# Designing a minibinder for biphenyl 2,3-dioxygenase

Target, biphenyl 2,3-dioxygenase from Alphaproteobacteria, or possibly one domain of it: MSLGHGDLSKASLLSPEELEQSVVITDPSLPDNPMIFISEEFEKQTGYSPEESLGKNCRFLQGPETDPLAIEVIRKALSEKDELTIDILNYAKNGAKFWNRLRIRPLYSDSGEVLFFAGAQNPISKESVRPNSIKRISD

Starting binder, 68 residues: MNEEIKKLREESKKRGIRLQVYLILARLLRAGYKAEKAIEFLRLNIPGITEEEIEKAIKLYDELREER

Computed backbone of the complex, before any changes:
Amino acid sequence: MSLGHGDLSKASLLSPEELEQSVVITDPSLPDNPMIFISEEFEKQTGYSPEESLGKNCRFLQGPETDPLAIEVIRKALSEKDELTIDILNYAKNGAKFWNRLRIRPLYSDSGEVLFFAGAQNPISKESVRPNSIKRISD
Amino acid sequence: MNEEIKKLREESKKRGIRLQVYLILARLLRAGYKAEKAIEFLRLNIPGITEEEIEKAIKLYDELREER
Repeated sequence: MSLGHGDLSKASLLSPEELEQSVVITDPSLPDNPMIFISEEFEKQTGYSPEESLGKNCRFLQGPETDPLAIEVIRKALSEKDELTIDILNYAKNGAKFWNRLRIRPLYSDSGEVLFFAGAQNPISKESVRPNSIKRISD
Repeated sequence: MNEEIKKLREESKKRGIRLQVYLILARLLRAGYKAEKAIEFLRLNIPGITEEEIEKAIKLYDELREER
């Protein structure tokens, strides 16, 4: 199906405010869904330059204390092309840990194919992180 | 790192194009969008983009496609 008549200008990966903040765009048509765009604020937040970031999957920001359940939730959302907001522990280049309220959403072509995923990063305090509620479902 | 992205980084740098501008443009053109629509998308969504950078990126895309 040719993508010839849609209106890409209506496709909003991020709000104008998010474009001025920390954002990445990934390309799922390439192996391992690499970052193909990072904002200046992403660079400031993480300490990684475009030369260090582009071509890599965002998991490179994860580390030993990152919750594997959060990683799996992200993987599932990307696989199912779902929007997701999730709190995940990331690591800056200098090794500093920071909590990231990550918002992921797909950008679709006119034919319904996912062209990109957009990820907006919002650093939050540890006190703002939602507790693990899985064990509390039955309570 | 994707080896294709390594090559594109070198080609973009040589021409004064941000790699990320090229990668977005190339993805849209590969998806079948006409250049005019891809350009409009870049103007609306990529901070700091100029018409010169867009023109250079389109030229590089055409050059690399011709080599294919």

The site centres on hydrophobic strand residues of the target: Ile36, Phe37, Leu115 and Phe116. Around them, the target's loops and helices offer several leucines and the acidic Asp27, Glu51 and Asp110. The binder lays its second helix across the strands, flanked by its first and third helices.

All structures and changes in binding here are a computer model's predictions, not measurements. Each step makes substitutions in the current lead, the best binder so far. Residues belong to the binder unless assigned to the target.

## Step 1

What does Leu28Ile + Tyr33Ala do to the starting design?

Result: Predicted binding is about the same, and the starting design stays. Ile28 keeps target Phe116 but leaves target Leu8. Loop residue 33 gives up its packing and its hydrogen bond to the backbone of target Asp110. New contacts, including a salt bridge from Lys37 to that aspartate, may compensate.

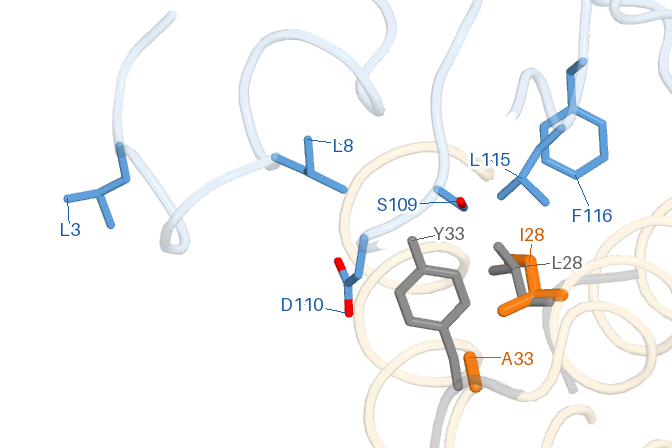
Leu28Ile + Tyr33Ala near target Leu8, Asp110 and Phe116, with old side chains gray, new ones orange and target residues blue. Throughout, dashed lines are the polar contacts of just the one model drawn; a bond that most other predictions lack is treated as absent in the text.

## Step 2

How does the binder fare with Arg9Ile + Arg27Lys?

Result: It is a poorer predicted binder, and the pair is dropped. Arg9, in the first helix, hydrogen-bonds to the backbone of target Glu51 and Leu54, which an isoleucine side chain cannot do. Lys27 retains the links to target Asp27 and Ser29, although Arg30 loses its salt bridge. Either substitution could be responsible.

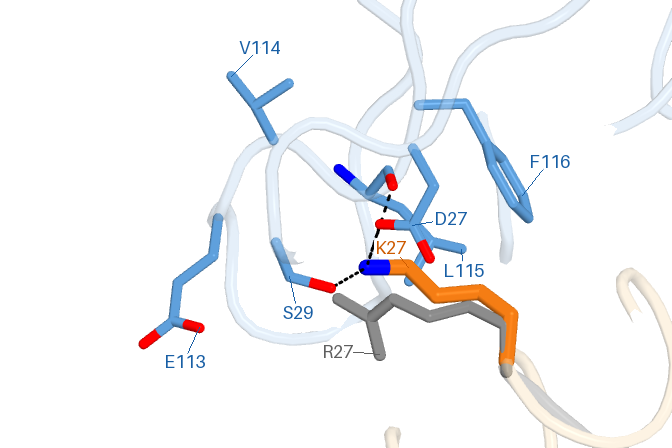
Arg27Lys beside target Asp27, Ser29, Leu115 and Phe116.

## Step 3

What follows from Ile5His + Ala31Ile?

Result: By the model, this variant is far less likely to bind. Ile5 rests against target Leu30, Pro34 and Gly55, whereas the more polar histidine reaches only the glycine. Position 31 just grazes target Leu115 either way, and Arg27 loses some packing. The lost hydrophobic contact at position 5 is a plausible cause.

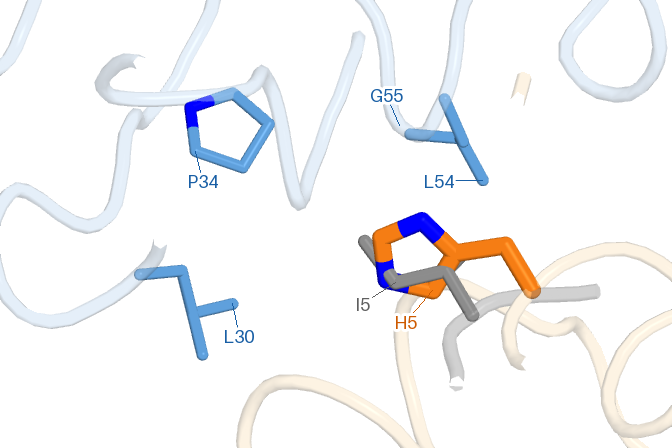
Ile5His with target Leu30, Pro34 and Gly55.

## Step 4

What comes of Lys37Ala + Leu44Ser in the third helix?

Result: The variant is about as good a predicted binder, so the current lead stands. Lys37 has little contact to lose, while position 44 trades packing against target Ser9 for a faint touch of target Leu19. Neither original side chain appears to contribute much.

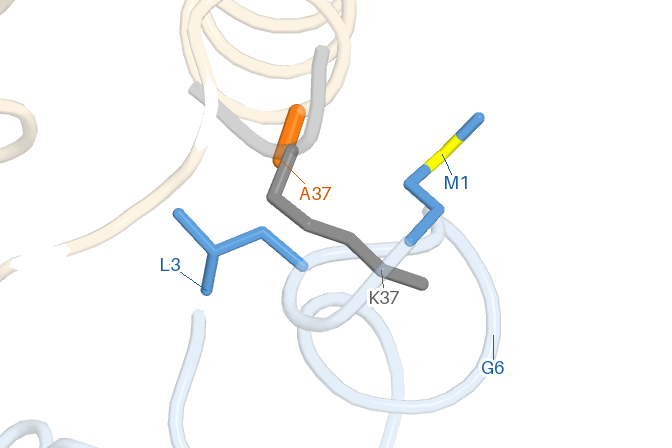
Lys37Ala near target Met1, Leu3 and Gly6.

## Step 5

And what of Lys37Glu + Asn45Ile in the same helix?

Result: This is a better predicted binder and becomes the current lead. Asn45 only brushes target Leu19, but Ile45 packs against it, matching one hydrophobic side chain with another. Glu37 makes no lasting contact, and Tyr33 gains packing against target Asp110. The isoleucine seems the likelier contributor, though it is not tested alone.

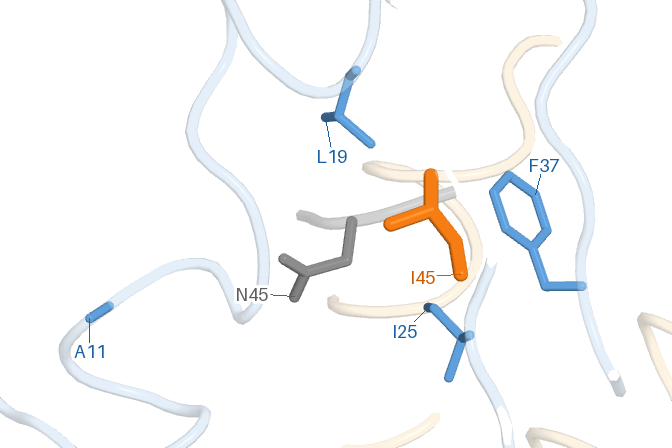
Asn45Ile among target Ala11, Leu19, Ile25 and Phe37.

## Step 6

How does the current lead respond to Asn2Met + Gln20Phe?

Result: Binding becomes much less likely in the model. Gln20, in the second helix, lies against target Phe37 and Leu54 and hydrogen-bonds to the backbone of target Ile38. Phenylalanine keeps the packing without the bond. Met2 loses a hydrogen bond to the backbone of target Pro31, and Met1 and Ile5 shed contacts, suggesting a loosened N-terminal end.

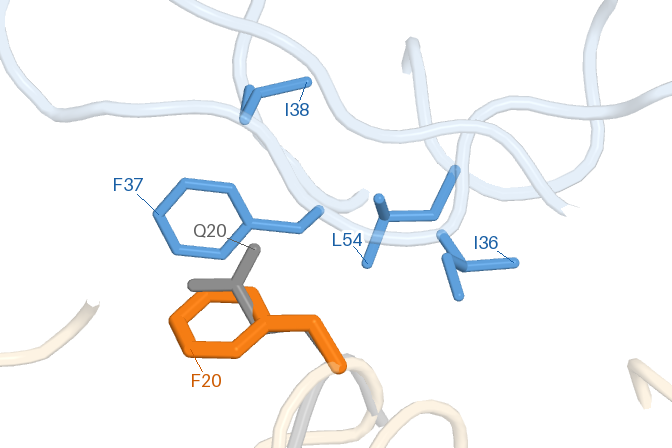
Gln20Phe beside target Ile36, Phe37, Ile38 and Leu54.

## Step 7

What is the effect of Arg9Phe + Ile45His?

Result: The pair gives a poorer predicted binder. Phe9 still touches target Glu51 but cannot reproduce arginine's salt bridge to it, or the hydrogen bond to the backbone of target Leu54. His45 leaves target Leu19 for packing and a backbone hydrogen bond at target Leu14. These gains apparently do not cover the losses.

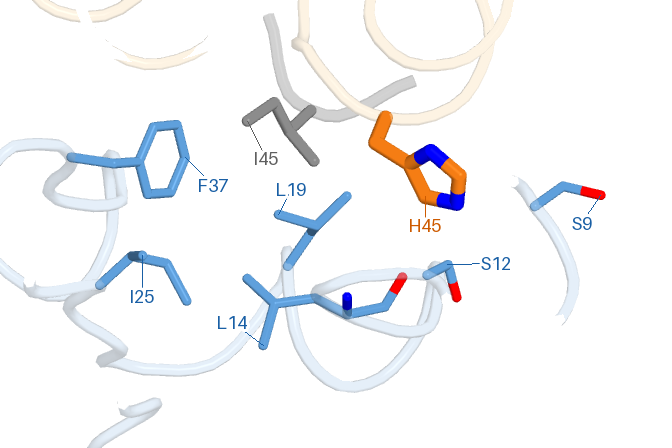
Ile45His with target Leu14, Leu19 and Phe37.

## Step 8

Where does Arg27Gly + Ile46Leu leave the design?

Result: It is about equally likely to bind, by the model, and the current lead is kept. Glycine gives up arginine's packing, its salt bridge to target Asp27 and its hydrogen bond to target Ser29. Leu46 meets target Phe37 as isoleucine does, and Phe41 picks up target Ile25. The contacts do not explain why so much loss costs so little.

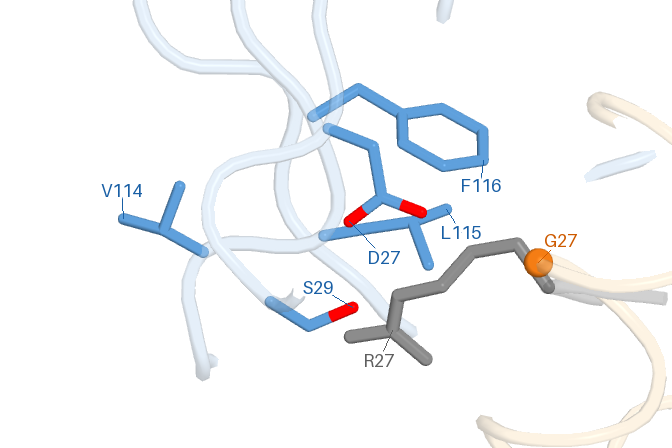
Arg27Gly near target Asp27, Ser29, Leu115 and Phe116.

## Step 9

What happens with Leu19Tyr + Ile24Leu in the second helix?

Result: A much poorer predicted binder emerges. Tyr19 keeps the contact with target Leu54, while Leu24 keeps target Ile36 and Phe37 and adds target Phe116. The N-terminal contacts shift, with Asn2 losing its hydrogen bond. The new shapes may fit less comfortably, but the contacts give no clear reason.

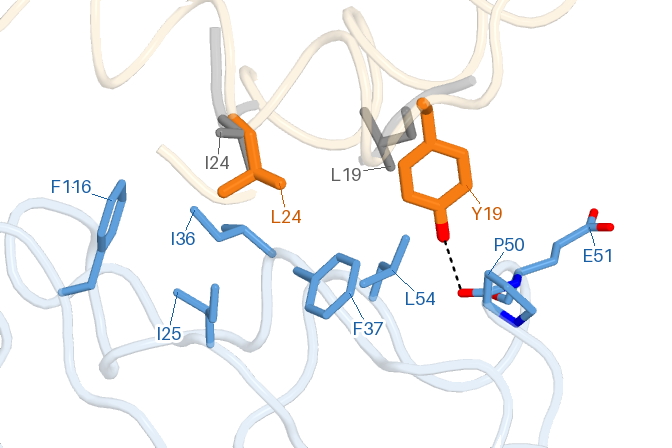
Leu19Tyr + Ile24Leu with target Ile36, Phe37, Leu54 and Phe116.

## Step 10

How does Gln20Trp + Leu28Tyr compare with the current lead?

Result: The model finds it far less likely to bind. Trp20 touches target Phe37 and Leu54 but lacks the bond to target Ile38. Tyr28 adds target Leu115, yet Ile24 loses target Phe37, and Asn2 and Tyr33 lose hydrogen bonds. Together with step 6, this suggests that a large ring at position 20 disturbs the fit.

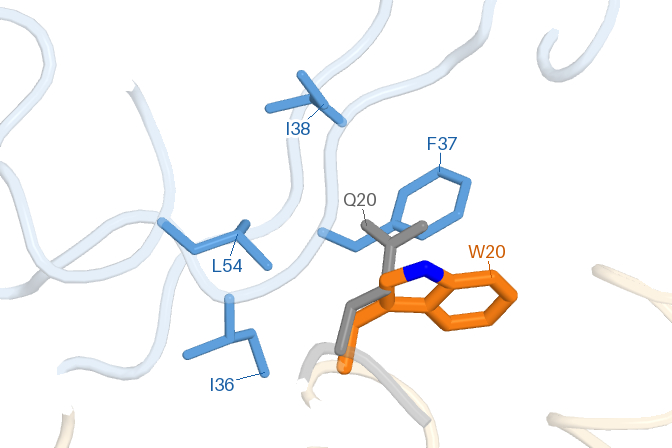
Gln20Trp beside target Phe37, Ile38 and Leu54.

## Step 11

What does Leu23Trp + Arg27Phe bring?

Result: It makes a far poorer predicted binder. Leu23 contacts target Ile36, and tryptophan spreads further, onto target Leu30, Leu54 and Gly55. Phe27 retains only target Phe116. Since removing Arg27 is tolerated in step 8, added bulk seems a likelier problem than the missing salt bridge.

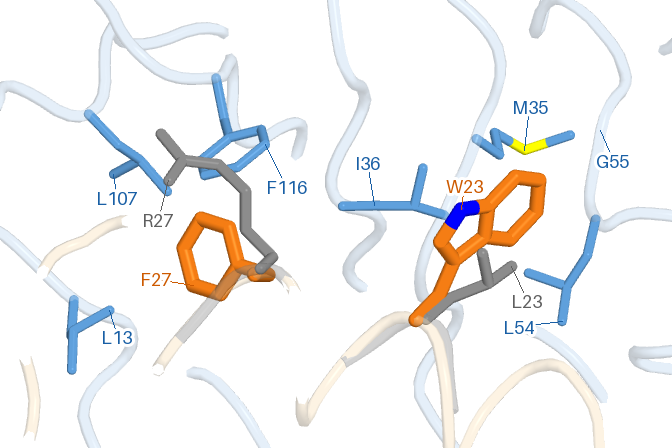
Leu23Trp + Arg27Phe near target Ile36, Leu54, Gly55 and Phe116, with the old binder laid onto the new pose.

## Step 12

What does the model make of Ile24Arg + Glu37Gln?

Result: It judges binding much less likely. The variant cannot be placed reliably on the target, so its contacts are unknown. In the current lead, Ile24 sits against target Ile36 and Phe37, while Glu37 has no stable partner. A long, charged side chain on that hydrophobic patch is the probable difficulty.

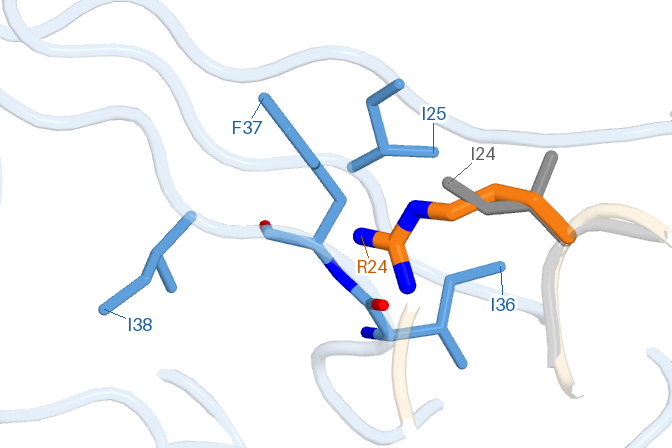
Ile24Arg near target Ile25, Ile36 and Phe37, with the variant laid onto the earlier design's pose.

## Step 13

How does Ile24Val + Leu44Tyr turn out?

Result: The design is more likely to bind, by the model, and takes over as the current lead. The smaller Val24 keeps target Ile36 and releases target Phe37. Tyr44 retains target Leu19, reaches target Lys10 and Leu14, and hydrogen-bonds to the latter's backbone. Tyrosine's ring and hydroxyl plausibly suit this partly polar edge, although valine may share the credit.

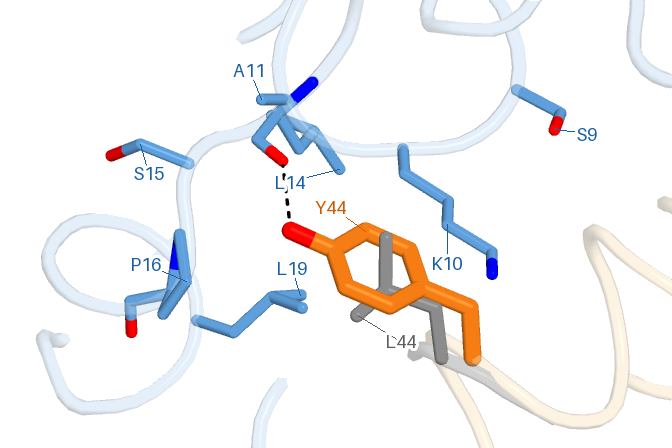
Leu44Tyr among target Lys10, Leu14, Pro16 and Leu19.

## Step 14

What changes with Leu28Ala + Pro47Lys?

Result: Predicted binding holds about level, and the pair is not adopted. Ala28 no longer reaches target Leu115 and Phe116, while Lys47, in a loop, forms a salt bridge with target Glu40. The two effects may cancel, or both may be small.

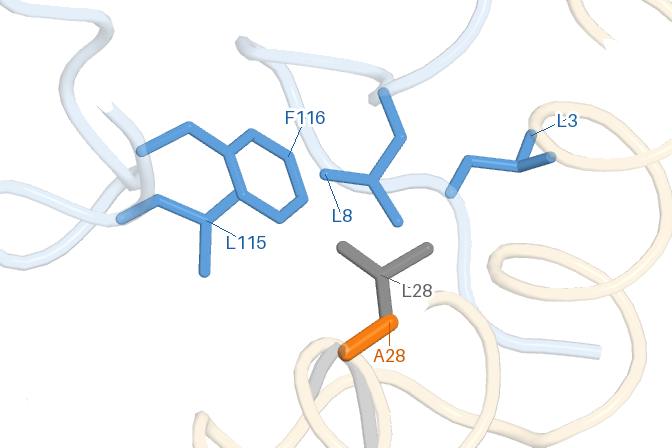
Leu28Ala near target Leu8, Leu115 and Phe116.

## Step 15

What about Ala35Val + Asp62Glu, in the third and fourth helices?

Result: The variant is a comparable predicted binder, so the current lead remains. Neither position holds a contact with the target before or after, which fits the lack of effect.

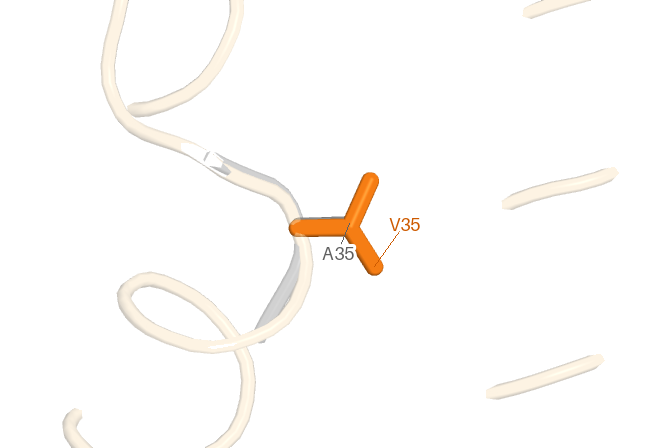
Ala35Val, with no target residue close enough to be drawn.

## Step 16

How does the design do with Gln20Phe + Glu37Lys?

Result: It is a much poorer predicted binder. Phe20 again forfeits the bond to the backbone of target Ile38. Lys37 loses glutamate's contact with target Leu3, and the binder's Glu40 loses its salt bridge to target Lys10. An aromatic residue at position 20 has now accompanied a large drop with three different partners, making it the main suspect.

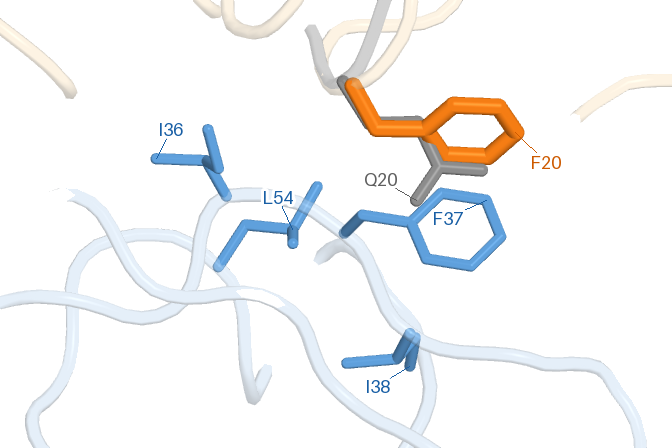
Gln20Phe with target Ile36, Phe37, Ile38 and Leu54.

## Step 17

What is the outcome of Gln20Ser + Pro47Lys?

Result: Binding is about as likely as before in the model, and the current lead stays. Ser20 only skims the target and makes no bond to target Ile38, while Lys47 again pairs with target Glu40. The trouble with rings at position 20 may therefore be their size more than the lost hydrogen bond.

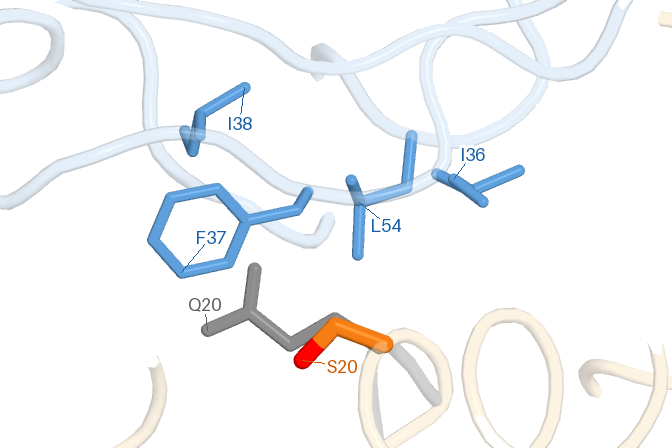
Gln20Ser beside target Ile36, Phe37, Ile38 and Leu54.

## Step 18

What happens when the pair is Arg9Lys + Gln20Ser?

Result: This is an equally good predicted binder, or nearly, and is not carried forward. Ser20 again makes scant contact, now without help from Lys47. Lys9 keeps the hydrogen bond to the backbone of target Glu51, though not to target Leu54. Unlike isoleucine and phenylalanine, lysine preserves a positive hydrogen-bond donor, which may be what this position needs.

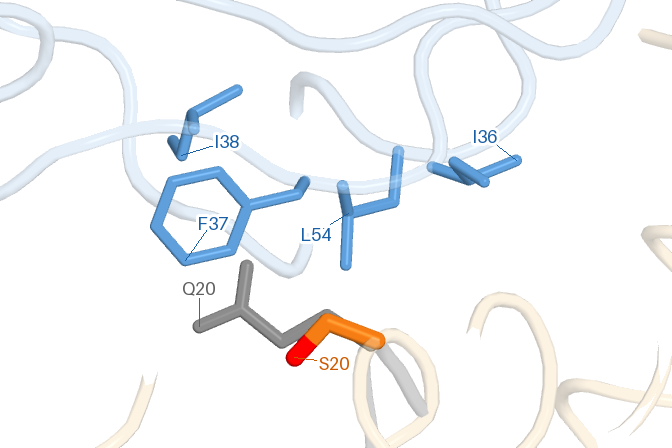
Gln20Ser near target Phe37, Ile38 and Leu54.

## Step 19

What does Val24Phe + Arg30His do?

Result: By the model, the design becomes far less likely to bind. Phe24 extends beyond target Ile36 to target Ile25, Phe37 and Phe116. His30 loses arginine's salt bridge to target Asp27 and hydrogen bond to target Ser29. Crowding, lost polar contacts or both could explain the drop; touching more of the target does not guarantee a better fit.

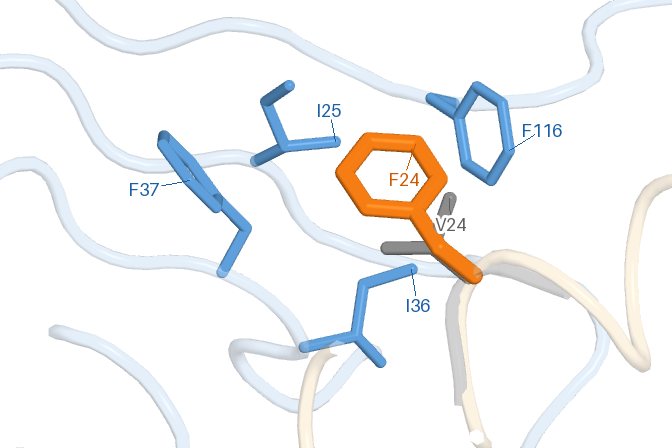
Val24Phe among target Ile25, Ile36, Phe37 and Phe116.

## What this target wants

The best design comes from step 13. It carries Ile24Val + Lys37Glu + Leu44Tyr + Asn45Ile and is a far better predicted binder than the start.

Final sequence: MNEEIKKLREESKKRGIRLQVYLVLARLLRAGYKAEEAIEFLRYIIPGITEEEIEKAIKLYDELREER

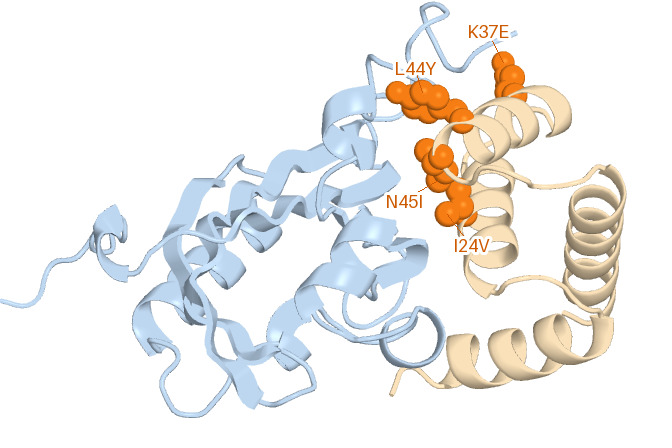
The whole final complex, with the target pale blue, the binder pale orange and side chains that differ from the start as orange spheres.

Because substitutions come in pairs, preferences at single positions are inferences. At the centre, the predictions favor modest side chains: Leu19, Leu23 and Val24 against target Leu54 and Ile36, with glutamine or serine at position 20. In the third helix, they favor Tyr44 and the hydrophobic Ile45, which together cover target Lys10, Leu14, Leu19 and Phe37.

In the first helix, they favor hydrophobic Ile5 near target Leu30 and Pro34, and arginine or lysine at position 9 near target Glu51. Arg27 and Arg30 both pair with target Asp27, although variants with small residues at position 27, 28 or 33 hold level.

The predictions argue against aromatic rings at position 20, and against leucine, arginine or phenylalanine at 24. With less evidence, they also discourage histidine at 5, hydrophobic residues at 9, and rings at 19, 23, 27 or 30. Overall, they favor a compact face over the target's strands, with added packing at the edge around target Leu14 and Leu19.